Editing a nanobody against a DUF5069 protein

The target is a DUF5069 domain-containing protein from Verrucomicrobiota.

Target sequence: MSFPIRSPRDTVGGIMVFGRILDKIRLNASEGLPPGYHLGIIAGKRTFDDRVCTLLGVTFEALSARVLDGGTDEELLEWCFQNGRKPDPEHIELFNGFMMKRGWRDVATSGLIQQRAEAGLGHREDLVTFFDLMDTEEGRAA

Starting nanobody, numbered sequentially along the chain: QVQLQESGGGLVQAGGSLRLSCAASGSISSIDLAGWYRQAPGKQREFVAISWKTGTLYAGSVKGRFTISRDNAKNTVYLQMNSLEPEDTAVYYCNVRSGRRSYWGQGTQVTVSA

The two are predicted to dock like this:
Amino acid sequence: MSFPIRSPRDTVGGIMVFGRILDKIRLNASEGLPPGYHLGIIAGKRTFDDRVCTLLGVTFEALSARVLDGGTDEELLEWCFQNGRKPDPEHIELFNGFMMKRGWRDVATSGLIQQRAEAGLGHREDLVTFFDLMDTEEGRAA
Amino acid sequence: QVQLQESGGGLVQAGGSLRLSCAASGSISSIDLAGWYRQAPGKQREFVAISWKTGTLYAGSVKGRFTISRDNAKNTVYLQMNSLEPEDTAVYYCNVRSGRRSYWGQGTQVTVSA
């Protein structure tokens, strides 16, 4: 494991970001989250955590409570299907495509450029999505 | 510009100890997140220890044997490695985050012989 929170590109049941959310919830319950890492909902913002919960039809609060009762990643995803909804394969494809490209030629591009510069990576014009930036900051990519 | 310099690596027999240091040069306002990572030949880089104001996390394979610490006055991060095993052989990298900026050292070799 190159960082204690997995890449947002990693999938559980074919769904990106979900496993990363589980890592953050588990870490927060044990050691707390490092600075710069957030869980769940931020008022007035569509966080990645919020978007995953919307896809699965569960609240972040309900998911967080369920994760703290234990279980494998796959058991937790199945719980989301039973207590929310199971997205069909097309919805998963559209969700993953949106998430992996977030920041590239979209309304979030200026925010990406600002966060990249704040991280001391402003010269890295090859980092064109938030997923690119996360993997670089967390040591999974150069 | 901040640069990180690791030192303290070397060759040690199993059961021995080493202390790694990671000194930040340049102007750094705080060390908000400090970490040590390692990479053995042919393997992916893995975390060893990370530390922040209110928490510390160790990889399971080193918990109880390794201790991360810091000296904020010297802007230096340490890794005390005790009860070293051959499986600890790797290049060890320091990582420091100050605000949003993340810095990596160039690495120091640790070799643990049987």
């Amino acid at each position: 494991m190159s960082f204690p929170i997995r890449s947002p590109r990693d999938t559980v049941g074919g769904i990106m970001v979900f496993g990363r959310i589980l890592d953050k919830i588990r870490l927060n319950a044990s050691e707390g989250l490092p600075p710069g890492y957030h869980l769940g909902i931020i008022a007035g913002k569509r966080t990645f955590d919020d978007r995953v919960c919307t896809l699965l039809g569960v609240t972040f609060e309900a998911l967080s409570a369920r994760v703290l009762d234990g279980g494998t990643d796959e058991e937790l995803l199945e719980w989301c299907f039973q207590n929310g909804r199971k997205p069909d394969p097309e919805h998963i494809e559209l969700f993953n495509g949106f998430m992996m490209k977030r920041g590239w030629r979209d309304v979030a591009t200026s925010g990406l450029i600002q966060q990249r510069a704040e991280a001391g990576l402003g010269h890295r014009e090859d980092l064109v999505t938030f997923f690119d930036l996360m993997d670089t900051e967390e040591g999974r990519a150069a | 510009q901040v640069q990180l310099q690791e030192s303290g690596g070397g060759l040690v027999q199993a059961g021995g100890s080493l202390r790694l240091s990671c000194a930040a040069s340049g102007s750094i306002s705080s060390i908000d997140l400090a970490g040590w990572y390692r990479q053995a030949p042919g393997k992916q880089r893995e975390f060893v220890a990370i530390s922040w104001k209110t928490g510390t996390l160790y990889a399971g394979s080193v918990k109880g044997r390794f201790t991360i610490s810091r000296d904020n006055a010297k802007n230096t991060v340490y890794l005390q490695m005790n009860s070293l095993e051959p499986e600890d052989t790797a290049v060890y990298y320091c990582n420091v985050r100050s605000g949003r900026r993340s810095y990596w050292g160039q690495g120091t070799q640790v070799t643990v012989s049987a």

Every structure and outcome here is a computer prediction, not a measurement.

The nanobody's Arg97, in CDR3, grazes target Pro35, Tyr37 and Glu137. Should we expect Arg97 to His to leave binding intact, or change it? Prediction: change it, much for the worse. No reliable pose emerges, so arginine's reach or charge may matter more than its light contacts suggest.

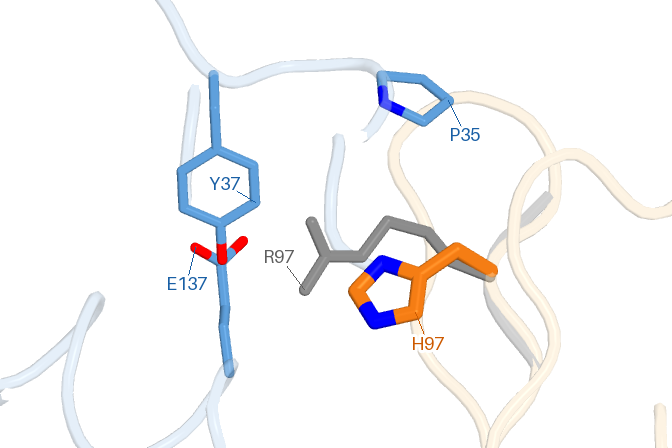
Arg97 to His, overlaid on the earlier pose near target Pro35, Tyr37 and Glu137, with the old side chain gray, the new one orange and the target blue. Here and below, any dashes link polar atoms that lie close in one sampled model; the text goes by what most predictions agree on, which may be fewer bonds.

Trp52, in the nanobody's CDR2, lies against the target loop from Glu31 to Pro35 and hydrogen bonds to its backbone at Leu33. Is binding tighter, looser or the same with Trp52 to Ser? Prediction: far looser. The binder finds no dependable placement, probably because serine cannot cover the loop as the broad indole ring does.

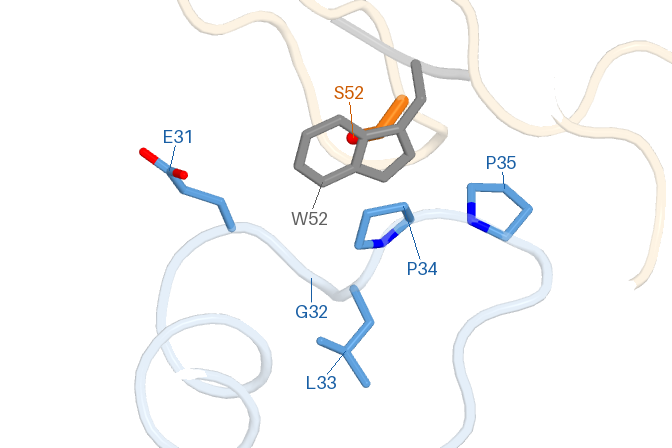
Trp52 to Ser, beside target residues Glu31 to Pro35.

Does Arg97 to Tyr, at that light contact with target Pro35, Tyr37 and Glu137, leave affinity intact? Prediction: no, affinity drops. The pose is uncertain, suggesting that an uncharged ring is a poor substitute for arginine.

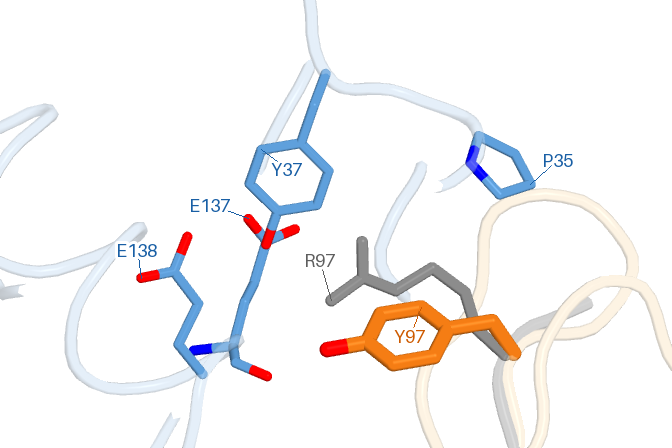
Arg97 to Tyr, overlaid on the earlier pose near target Pro35, Tyr37, Glu137 and Glu138.

At the same spot, is Arg97 to Leu likely to gain or lose affinity? Prediction: likely to lose a great deal. Again no convincing complex forms. Leucine keeps some of arginine's greasy stem but lacks the charged tip, which may suit the nearby acidic residues.

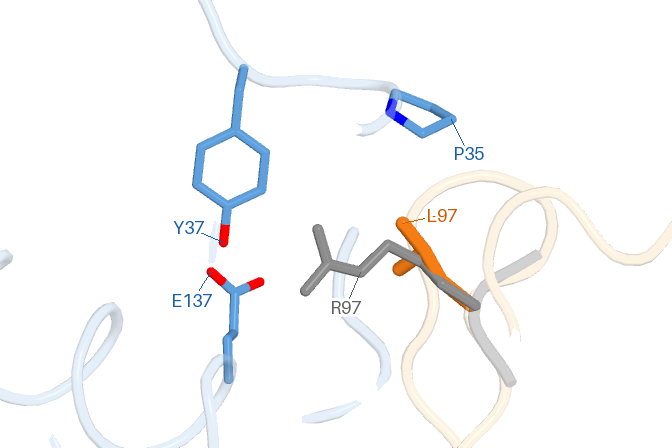
Arg97 to Leu, near target Pro35, Tyr37 and Glu137.

The nanobody's Leu33, in CDR1, rests on target Pro34, and its Gly55, in CDR2, just brushes target Glu31. Does Leu33 to Met with Gly55 to Asn help or hurt? Prediction: it helps, and this becomes the running best.

The pose shifts. Met33 meets target Pro35, and Asn55 hydrogen bonds to the backbone of target Glu31. In the framework, the binder's Tyr37 gains target Glu138 and Gly139, and its Gln44 reaches target Arg140, while its Phe47 loses a backbone bond to target Met1. The added contacts plausibly explain the gain, though neither edit can be credited alone.

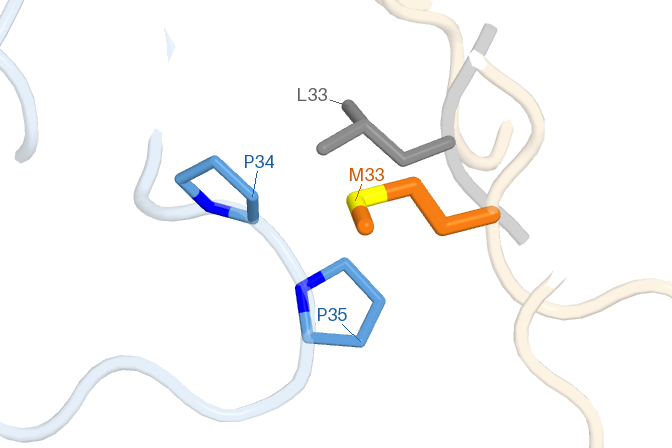
Leu33 to Met, beside target Pro34 and Pro35.

Binder Trp52 now covers target Leu33 to Pro35, keeping its backbone bond, and binder Leu57 touches target Pro4 and Leu27. True or false: Trp52 to Tyr with Leu57 to Thr would outperform the running best? Prediction: false, it would fall far behind. The model cannot settle on a pose. Losing tryptophan is a reasonable suspect, given the serine result, but threonine may contribute.

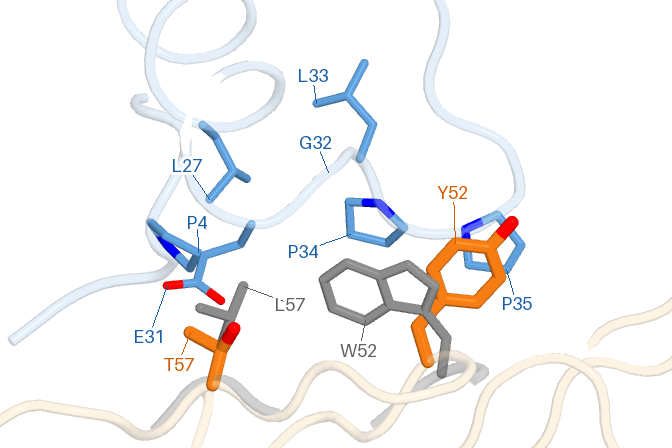
Trp52 to Tyr and Leu57 to Thr, overlaid on the earlier pose near target Pro4, Leu27 and Glu31 to Pro35.

Thr56, in CDR2, has no lasting contact with the target. Should we expect Thr56 to Ser to change binding? Prediction: yes, much for the better, and the edit is carried forward. Ser56 makes no steady contact either, though the binder's Trp104 now reaches target Leu121. The contacts do not explain so large a gain from removing one methyl group.

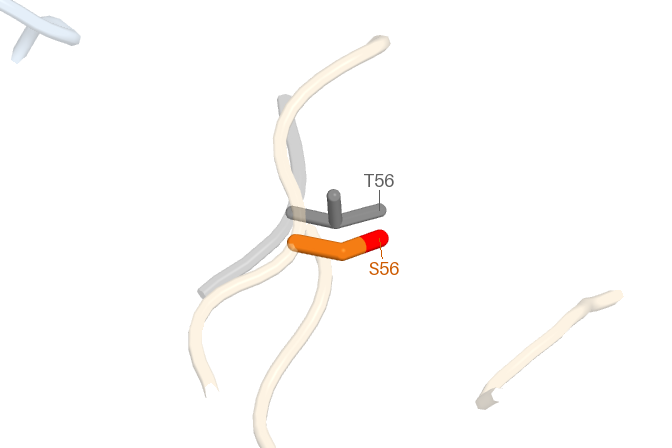
Thr56 to Ser, with no target residue close enough to draw.

The binder's Met33 sits on target Pro35. What is the verdict on Met33 to Ile: tighter, looser or the same? Prediction: much looser. Ile33 still touches Pro35, and binder Ile50 trades target Phe3 for Pro34, but binder Arg97 loses Pro35 and Trp104 loses target Leu121. Branching next to the backbone may make isoleucine an awkward fit.

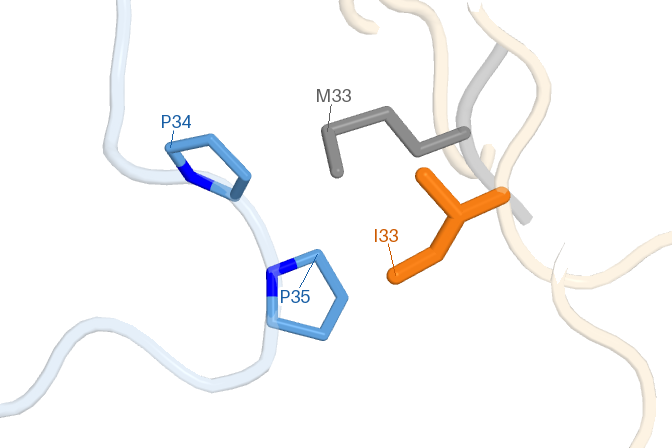
Met33 to Ile, beside target Pro34 and Pro35.

Ile50, in CDR2, leans on target Phe3. Does Ile50 to Leu leave affinity intact? Prediction: no, it drops sharply. Leu50 keeps Phe3 and adds target Pro34, yet binder Trp104 parts from target Leu121. The two side chains are isomers, so shape probably matters here, perhaps by setting how the nanobody sits.

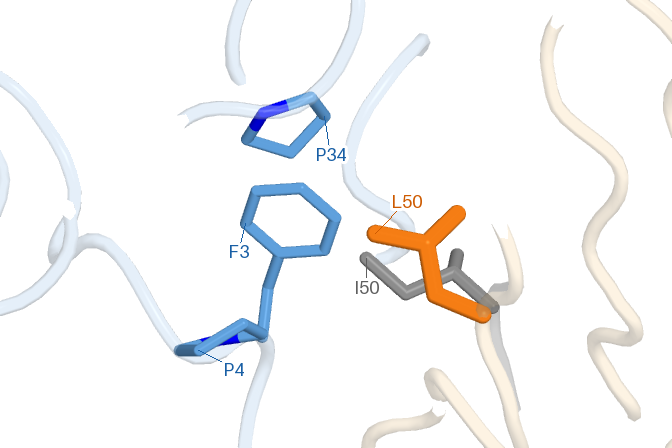
Ile50 to Leu, with target Phe3, Pro4 and Pro34.

In the running best, Arg97 packs against target Pro35. Would Arg97 to Ile gain or lose affinity? Prediction: a heavy loss is likely. No trustworthy pose remains, and as with leucine, a short hydrocarbon seems insufficient.

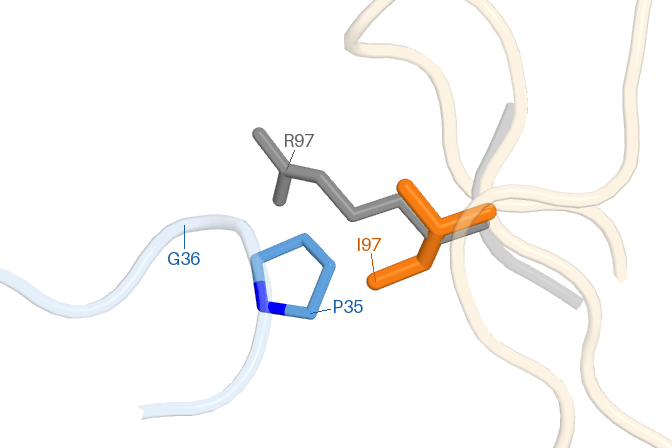
Arg97 to Ile, near target Pro35 and Gly36.

Ser102, in CDR3, makes backbone hydrogen bonds with target Glu118 and Gly120 and touches Ala119. Does Ser102 to His help or hurt? Prediction: it hurts badly.

His102 bonds to the backbone of target Ala119 instead, and touches Ala119 and Glu137. Binder Arg97 gains a bond to target Pro35, but binder Tyr37 loses its bond to target Glu137, and Trp104 loses its hold on target Ala119 and Gly120. The bulkier ring probably pushes the paired backbones out of alignment.

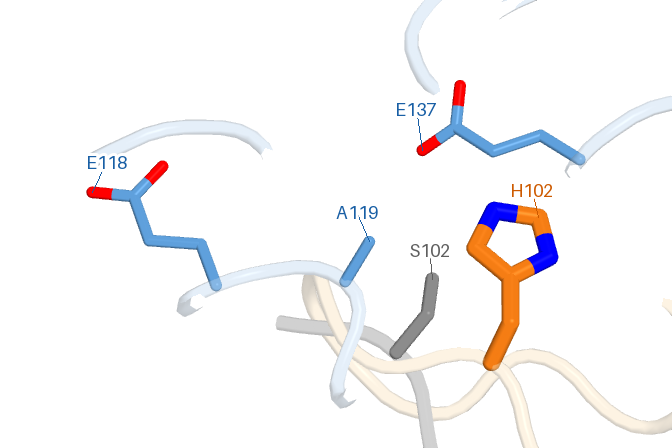
Ser102 to His, with target Glu118, Ala119 and Glu137.

Arg97 contacts target Pro35, while Arg100, also in CDR3, forms a salt bridge with target Glu118. True or false: Arg97 to Pro with Arg100 to Tyr would beat the running best? Prediction: false, by a wide margin. The binder has no clear placement. Two positive charges disappear and proline may distort the backbone, but these effects cannot be separated.

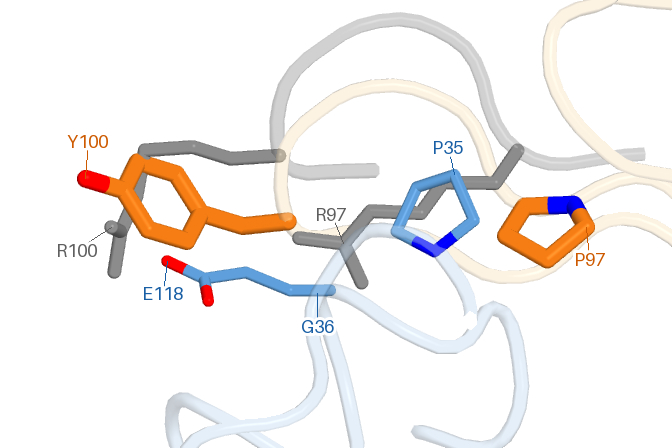
Arg97 to Pro and Arg100 to Tyr, near target Pro35, Gly36 and Glu118.

The nanobody's Asp32 skims target Pro35, and its Ile50 meets target Phe3. Should we expect Asp32 to Tyr with Ile50 to Ala to leave binding intact? Prediction: no, it becomes far weaker, with no reliable pose. Alanine could leave a gap by Phe3, tyrosine could crowd Pro35, or both.

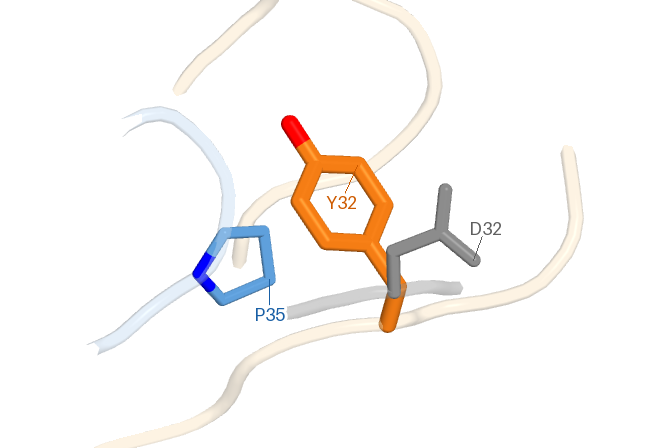
Asp32 to Tyr, beside target Pro35.

With Arg97 now settled on target Pro35, is Arg97 to His tighter, looser or the same? Prediction: far looser here too. His97 keeps no steady target contact, and binder Trp104 loses target Leu121. Histidine, short and mostly neutral, apparently cannot do arginine's job.

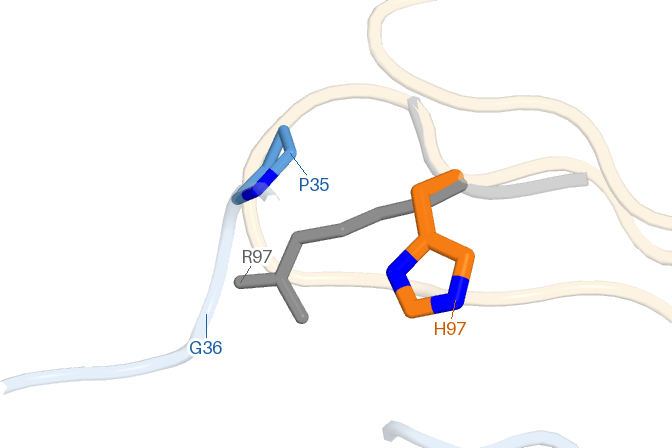
Arg97 to His, near target Pro35 and Gly36.

The binder's Met33 and Arg97 both touch target Pro35. Does Met33 to Phe with Arg97 to Lys leave affinity intact? Prediction: yes, it is about the same, and the running best stays. Phe33 spans target Pro34 and Pro35, Lys97 hydrogen bonds to the Pro35 backbone, and binder Ile50 adds target Pro4. Lysine's length and charge may be what the other replacements lack, although phenylalanine could be offsetting a cost.

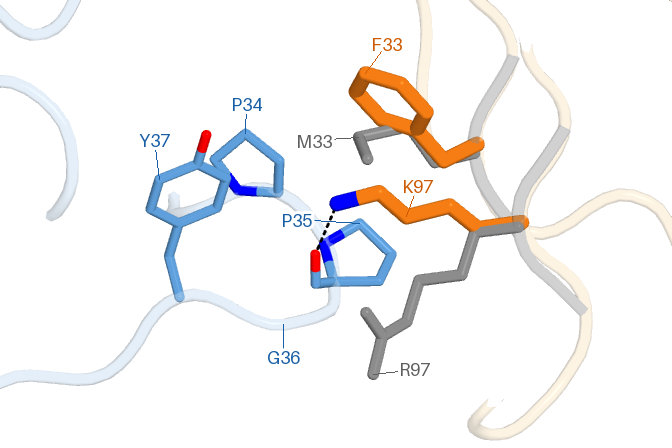
Met33 to Phe and Arg97 to Lys, with target Pro34, Pro35, Gly36 and Tyr37.

Binder Arg100 pairs with target Glu118, and binder Ser102 lies along target Glu118 to Gly120. Is Arg100 to Asp with Ser102 to Phe likely to gain or lose affinity? Prediction: likely to lose a lot. No credible complex appears. Aspartate may repel Glu118, and phenylalanine may crowd the backbone pairing; either could be responsible.

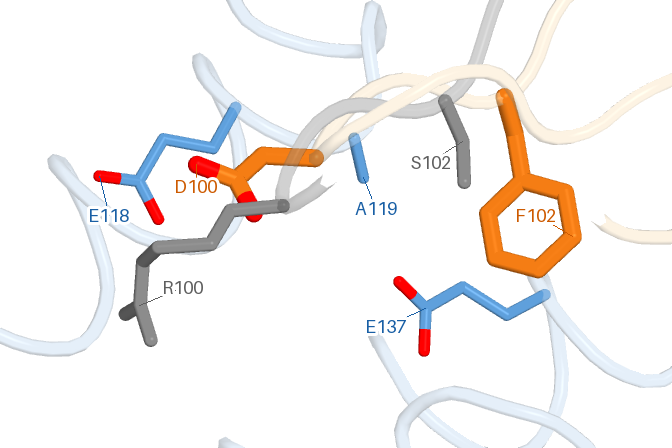
Arg100 to Asp and Ser102 to Phe, near target Glu118, Ala119 and Glu137.

Met33 and Ile50 of the nanobody contact target Pro35 and Phe3, respectively. Does Met33 to Leu with Ile50 to Leu help or hurt? Prediction: it hurts greatly. Leu33 touches both target Pro34 and Pro35, and Leu50 keeps Phe3. However, binder Tyr37 and Ser102 lose their bonds to target Glu137 and Gly120, and Arg97 leaves Pro35. Leu50 is costly on its own, so it may account for much of this.

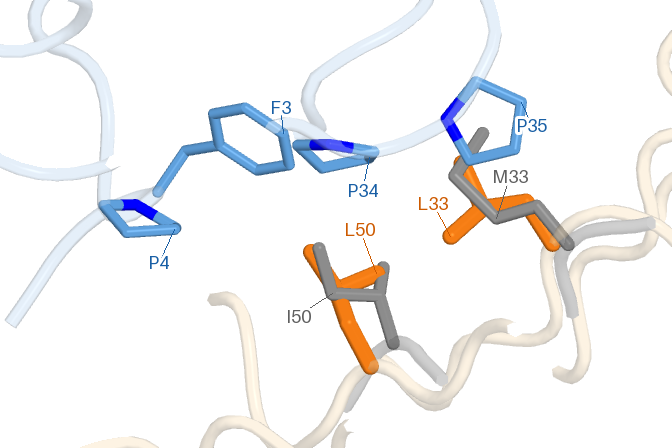
Met33 to Leu and Ile50 to Leu, with target Phe3, Pro4, Pro34 and Pro35.

Leu57, in CDR2, touches target Pro4, Leu27 and Glu31. True or false: Leu57 to Asn would outperform the running best? Prediction: true, and the edit is kept. Asn57 touches only Pro4, but binder Trp52 now reaches target Leu27 and hydrogen bonds to the backbone of target Gly32, while binder Ile50 gains Pro4. Replacing leucine may let these neighbours settle closer.

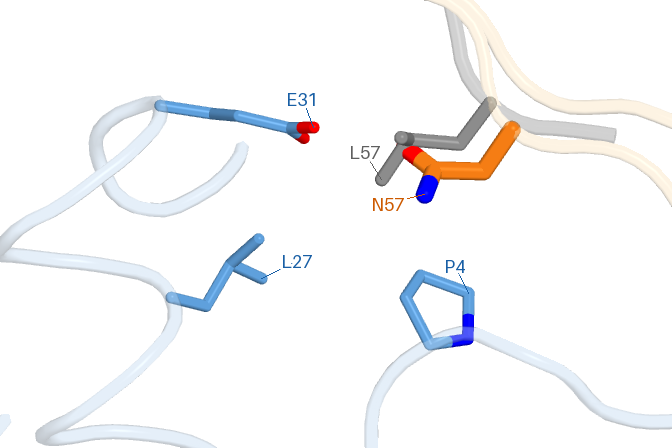
Leu57 to Asn, with target Pro4, Leu27 and Glu31.

This last design is the best overall. It carries Leu33 to Met, Gly55 to Asn, Thr56 to Ser and Leu57 to Asn, and is predicted to bind far better than the start, with a confidently modelled interface.

Final sequence: QVQLQESGGGLVQAGGSLRLSCAASGSISSIDMAGWYRQAPGKQREFVAISWKTNSNYAGSVKGRFTISRDNAKNTVYLQMNSLEPEDTAVYYCNVRSGRRSYWGQGTQVTVSA

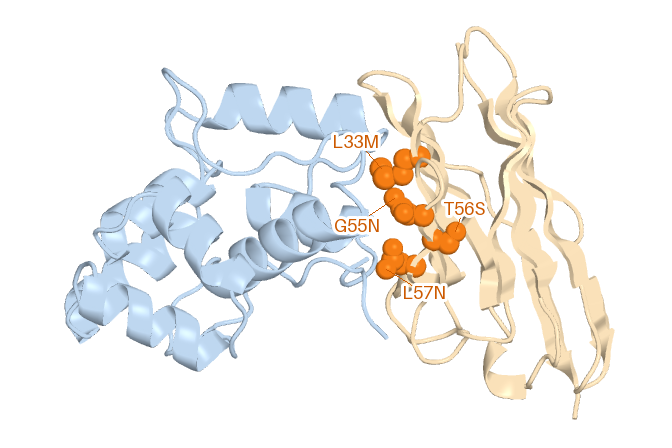
The final complex, with the target pale blue, the binder pale orange and the changed side chains as orange spheres.

The predictions favor a binder that covers the target's Pro34 and Pro35 loop, with tryptophan at 52, methionine at 33 and a long, positive side chain at 97. Phe33 with Lys97 serves about equally well. Asn55 bonds to target Glu31, while Phe47, Ile50 and Asn57 meet the target's N-terminal residues. Serine is preferred to threonine at 56, for reasons that remain unclear.

Around target Glu118 to Leu121, the predictions favor keeping Arg100 for its salt bridge, a small Ser102 for backbone pairing, and Trp104 alongside, with the binder's Tyr37 holding target Glu137 to Gly139. They argue against neutral residues at 97, shrinking Trp52, rings at 102, and even the mild-looking swaps to isoleucine at 33 or leucine at 50.